# Single replacements in a minibinder against a DUF2093 protein

The target was a DUF2093 domain-containing protein from Alphaproteobacteria.

Target sequence: MNMHTPSTPLPGQAILHYGDGDYTVMRPGKFVICAISGKQVPLEALKYWNPRTQEAFAGPEEALQRWKSLPPLSAKG

Starting binder, the first template: SRLKARAAEVVAILRKDPNYGDKVNDDDIQLTNGYLMVFALKGAPAKPKDPLLGYPVRTYVDDDNNLLIVVDVKQ

All structures and binding outcomes described here were predicted by computation rather than measured.

## Design 1: F39V

F39V brought a large predicted loss. In the template, binder loop residue F39 rested against A63, L64 and W67 of a target helix, whereas the valine design could not be placed reliably on the target. Valine was probably too short to cover the same nonpolar patch, and F39 was kept.

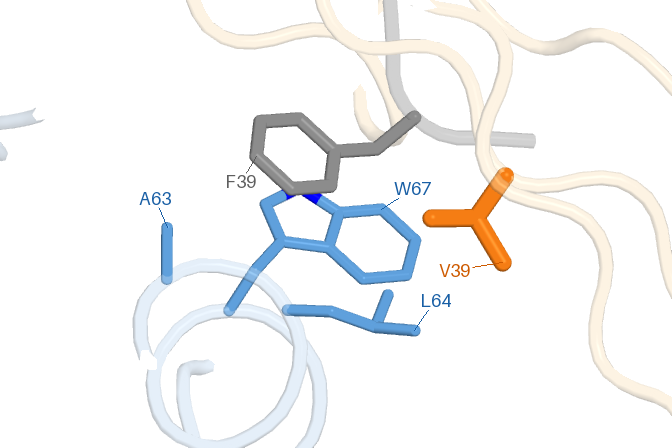
F39V beside target A63, L64 and W67, with the old side chain in gray, the new one in orange and target residues in blue. The close-ups each come from a single predicted structure, whose polar contacts are dashed; the description keeps to bonds found in a majority of the models.

## Design 2: D62V

With D62V, the design ranked lower than the template and was set aside. D62, on the binder's third strand, had lain against target L64 and formed a salt bridge with target K68. No dependable complex emerged with valine, perhaps because a nonpolar side chain could not pair with the lysine's charge.

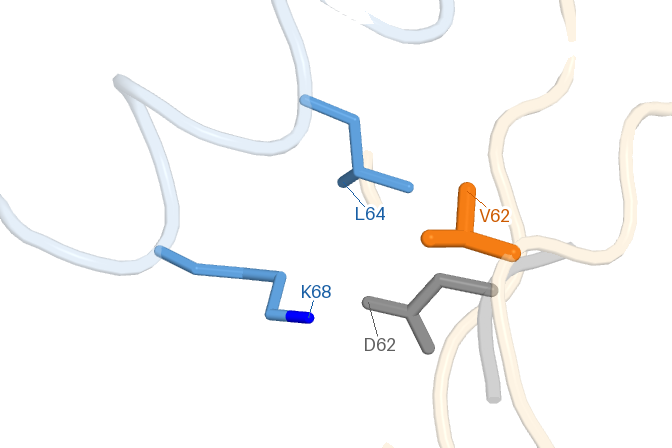
D62V with target L64 and K68.

## Design 3: F39T

F39T ranked far lower, leaving the template unchanged. Threonine put a small, polar side chain where the binder's phenyl ring had met target A63, L64 and W67, and the binding mode became uncertain. Like valine, it probably lacked the reach and flat face to fit there.

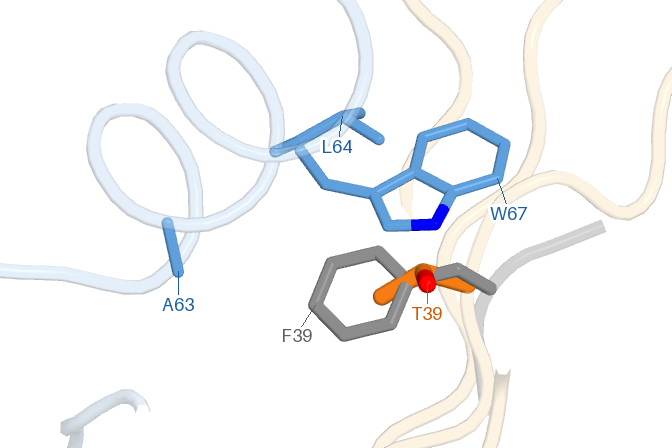
F39T laid onto the template's pose, with target A63, L64 and W67.

## Design 4: A40G

A40G gave a predicted gain and became the new template. This binder loop position only grazed target W67, as either alanine or glycine, so its own contacts did not explain the result. Elsewhere, binder Y60 gained a contact with target E61. Glycine's greater backbone freedom may have let the loop carrying F39 settle more comfortably.

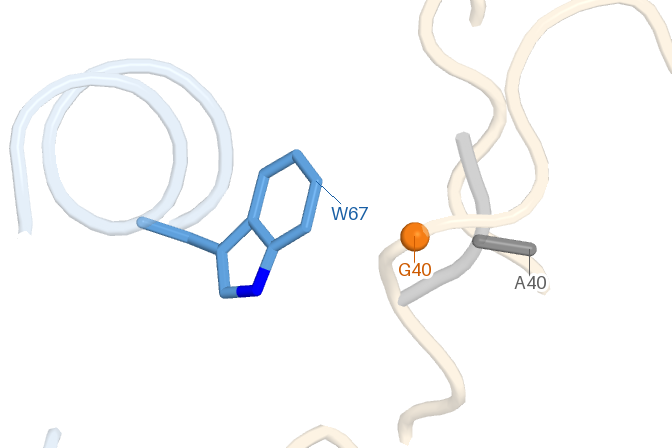
A40G next to target W67.

## Design 5: L68F

A large predicted loss followed L68F, so the A40G template stood. On the binder's fourth strand, L68 had nestled against target P60 and L64. Phenylalanine preserved the hydrophobic character but yielded no trustworthy pose, suggesting that its rigid ring was the wrong shape for the space.

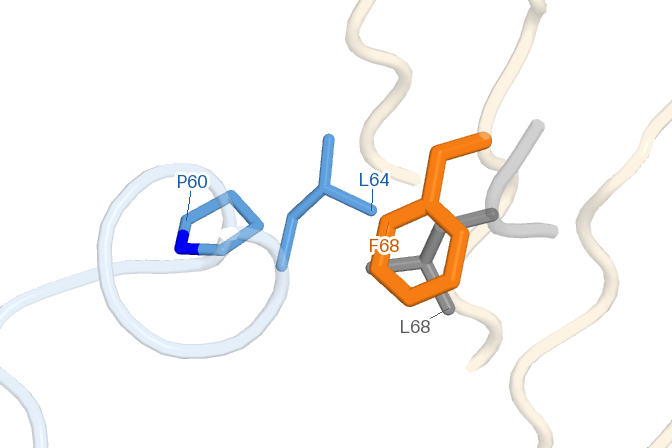
L68F with target P60 and L64.

## Design 6: F39V with G40 present

Repeated on the A40G template, F39V again ranked far lower and was discarded. Binder F39 had still contacted target A63, L64 and W67, and valine again left the complex unresolved. The neighbouring glycine apparently could not compensate for the missing ring.

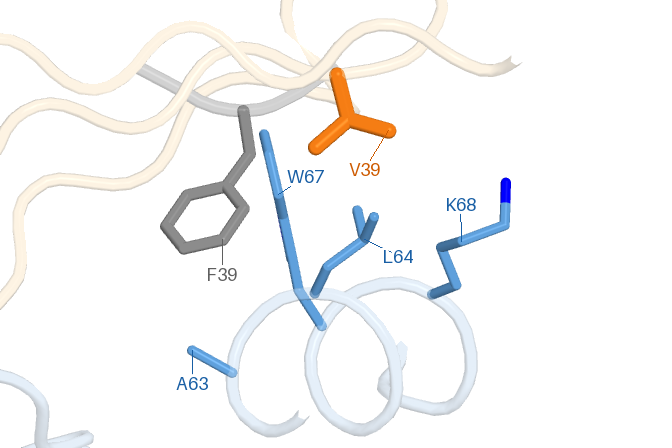
F39V among target A63, L64, W67 and K68.

## Design 7: N33I

N33I produced a large predicted loss and was not kept. In the template, binder loop residue N33 lay against target W49, hydrogen-bonded to the backbone of target L46 and shared a backbone hydrogen bond with target G21. The isoleucine design had no reliable placement. Exposed backbone groups tend to need polar partners, so removing the amide was a plausible cause.

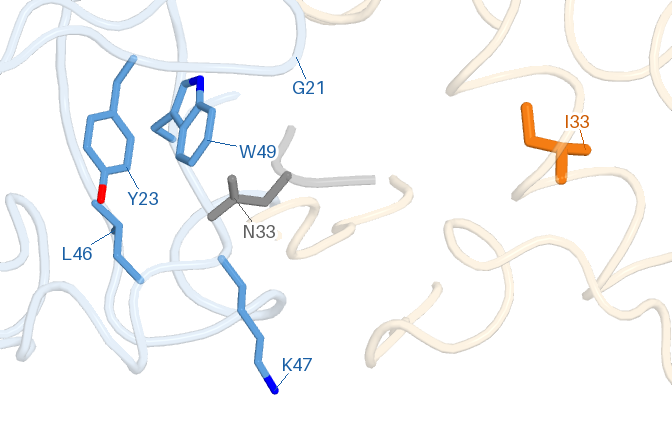
N33I laid onto the template's pose, with target G21, Y23, L46, K47 and W49.

## Design 8: T32S

The ranking was essentially unchanged by T32S. Binder loop residue T32 had touched target W49 and hydrogen-bonded to the backbone of target K47. Serine bonded to the backbone of W49 instead and touched target Y48 and W49, while binder N33 picked up a contact with K47. The shared hydroxyl may have made the two residues interchangeable. The template retained T32.

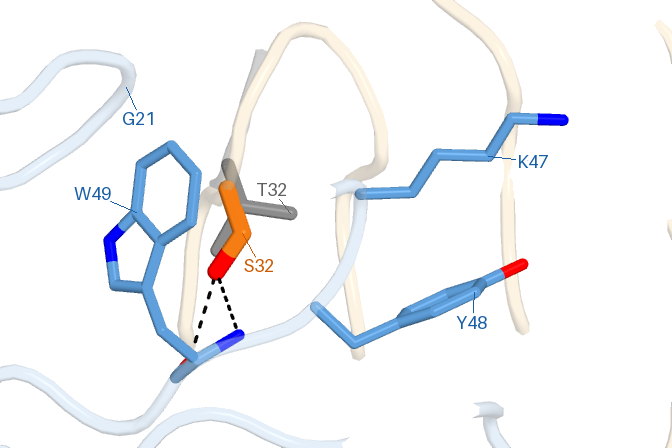
T32S with target G21, K47, Y48 and W49.

## Design 9: L68I

L68I ranked far lower than the template and was dropped. Binder L68 had fitted against target P60 and L64, but isoleucine, equal in size and branched closer to the backbone, gave no convincing complex. Together with L68F, this suggested that leucine's particular shape mattered more than hydrophobicity alone.

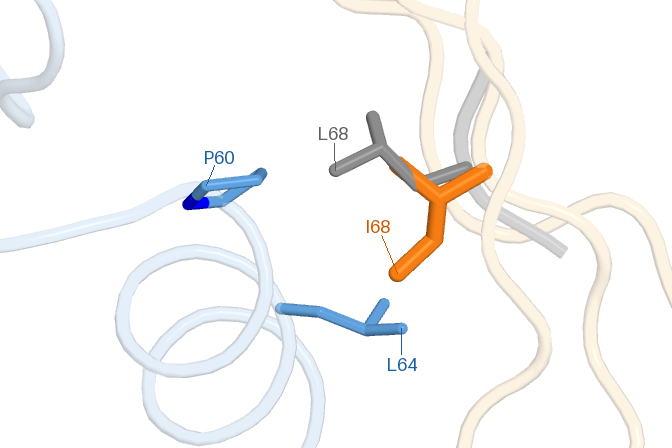
L68I laid onto the template's pose, with target P60 and L64.

## Design 10: Q30E

For Q30E the predicted loss was large, and glutamine stayed. Q30, on the binder's first strand, had only brushed target W49, N50 and P51, yet the glutamate design could not be positioned with any certainty. Such light contacts did not explain the loss, although a new negative charge at the interface may have been costly.

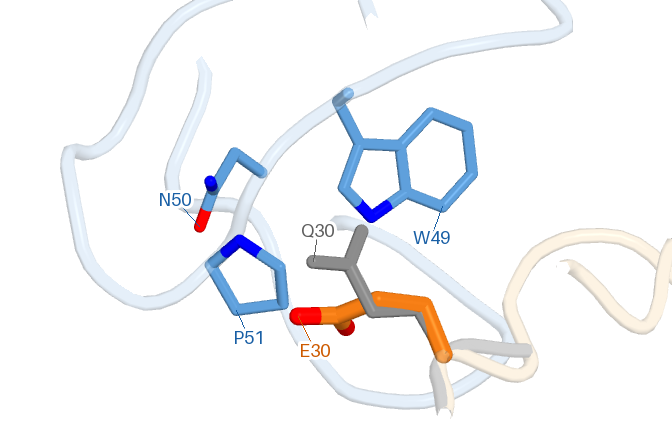
Q30E laid onto the template's pose, with target W49, N50 and P51.

## Design 11: Y60V

Y60V ranked higher and joined A40G in the template. On the binder's third strand, Y60 had contacted target P60 and E61. Valine kept both and added target L64, while binder T32 gained a contact with target Y48. A compact side chain well suited to strands may have let the binder sit more snugly against the target helix.

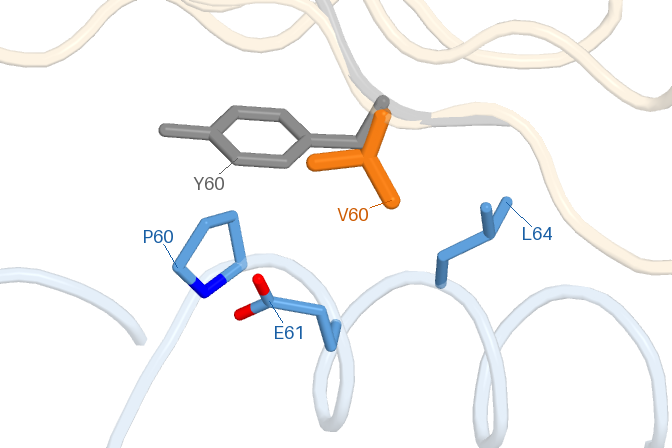
Y60V with target P60, E61 and L64.

## Design 12: D28K

Reversing a charge with D28K caused a large predicted loss against the new template, which kept D28. This binder loop aspartate had both leaned on target W67 and hydrogen-bonded to it. With lysine, no clear binding mode emerged. Lysine could not accept a hydrogen bond from the indole NH, which probably contributed.

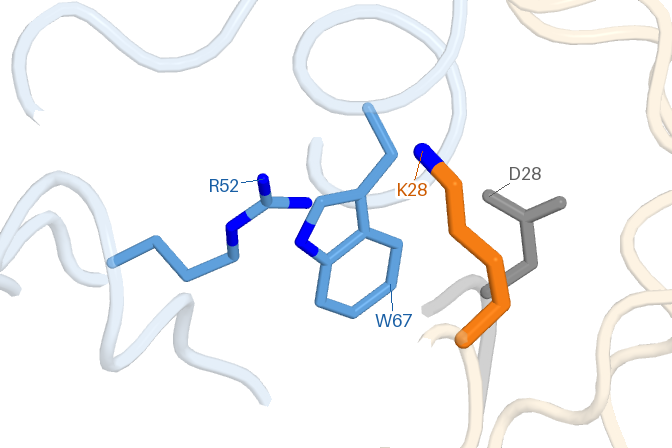
D28K with target R52 and W67.

## Design 13: F39Y

The F39Y design ranked far lower and was not carried forward. Tyrosine retained the binder ring that had covered target A63, L64 and W67, but its pose was unreliable. The added hydroxyl may have been crowded or buried without a partner. All three replacements at this position pointed to a close fit around phenylalanine.

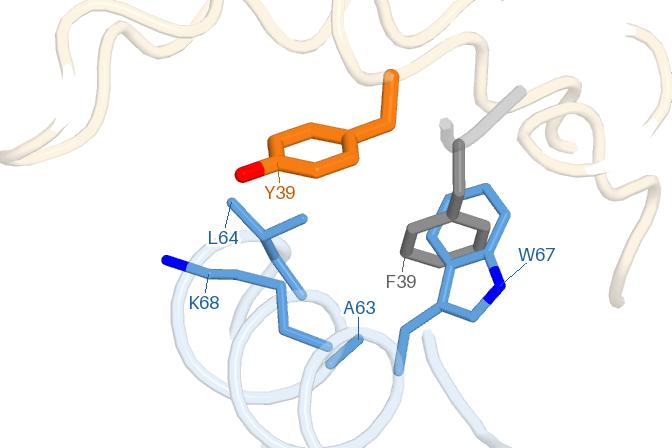
F39Y among target A63, L64, W67 and K68.

## Design 14: N33M

N33M led to a large predicted loss, so asparagine remained. Binder N33 had hydrogen-bonded to the backbone of target L46 while resting on target W49; the methionine design found no well-defined position. That flexible methionine fared as poorly as branched isoleucine suggested a need for the small polar amide.

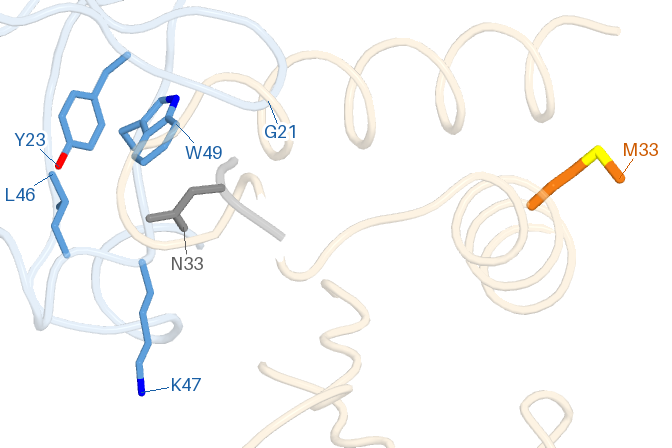
N33M laid onto the template's pose, with target G21, Y23, L46, K47 and W49.

## Design 15: V70W

After V70W, the design ranked far lower and the template was retained. V70, on the binder's fourth strand, had made only glancing contact with target Y48 and P60. Tryptophan gave no credible complex, possibly because its bulk held the surfaces apart. Light contact did not necessarily mean spare room.

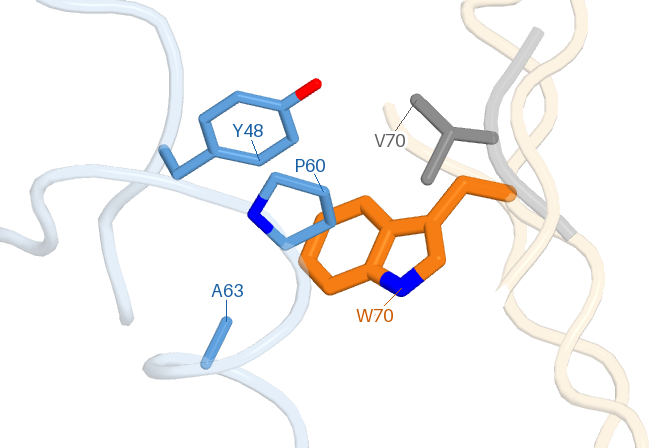
V70W with target Y48, P60 and A63.

## Design 16: D62I

D62I was a large predicted loss and was left out. In the template, binder D62 still touched target L64 and paired with target K68, whereas the isoleucine design could not be placed dependably. As with valine, the likely cost was trading a carboxylate for a branched hydrocarbon beside a positive charge.

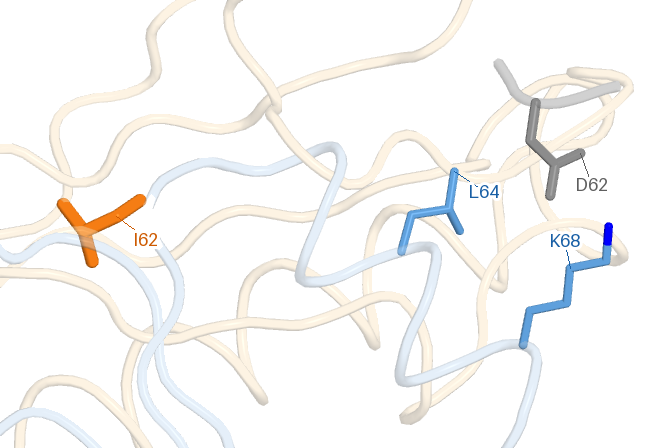
D62I laid onto the template's pose, with target L64 and K68.

## Design 17: Y35I

Y35I delivered a predicted gain and was adopted. On the binder's second strand, Y35 had contacted target K47 in the template, without the Y48 contact it made in the starting design. Isoleucine reached both, although binder T32 lost its own contact with Y48. The branched side chain may have suited the strand and fitted this target loop more closely.

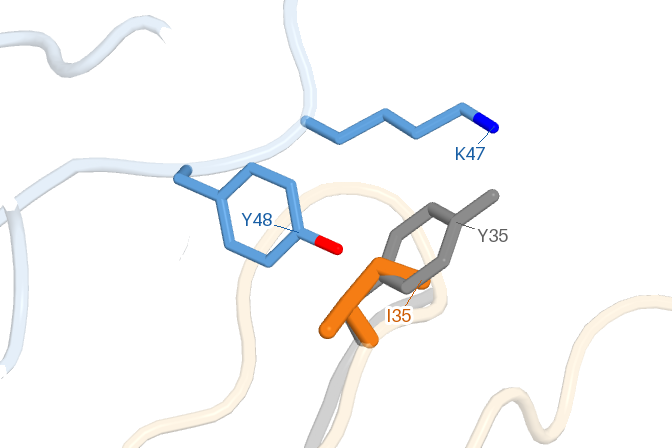
Y35I with target K47 and Y48.

## The resulting binder

The best design combined Y35I, A40G and Y60V. It ranked far higher than the start, and its interface was predicted with confidence.

Final sequence: SRLKARAAEVVAILRKDPNYGDKVNDDDIQLTNGILMVFGLKGAPAKPKDPLLGYPVRTVVDDDNNLLIVVDVKQ

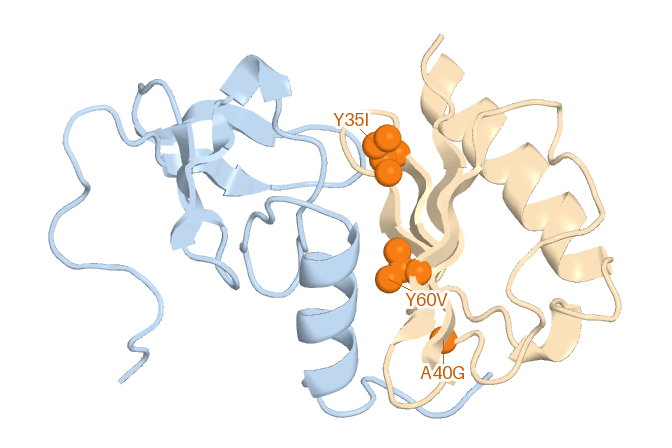
The final complex, with the target in pale blue, the binder in pale orange and side chains that differ from the start as orange spheres.

## What this target wants from a binder

Against the target helix bearing P60, A63, L64 and W67, the predictions favored precisely shaped nonpolar side chains: phenylalanine at binder position 39, leucine at 68 and valine at 60, with glycine at 40. Polar contacts surrounded this patch in the final model. Binder D28 hydrogen-bonded to target W67, while binder R58 and D64 formed salt bridges with target E61 and K68, respectively, though neither R58 nor D64 was varied. Aspartate was also preferred at binder position 62, even though its salt bridge was absent from the final model.

Along the target loop from L46 to W49, the predictions favored partners for the backbone, namely asparagine at binder position 33 and threonine or serine at 32, with isoleucine at 35 covering target K47 and Y48.

They disfavored nonpolar replacements at binder positions 33 and 62, lysine at 28, glutamate at 30, tryptophan at 70 and even conservative changes at 39 and 68. Each predicted gain came from a smaller residue beside the most sensitive positions, with those positions left intact.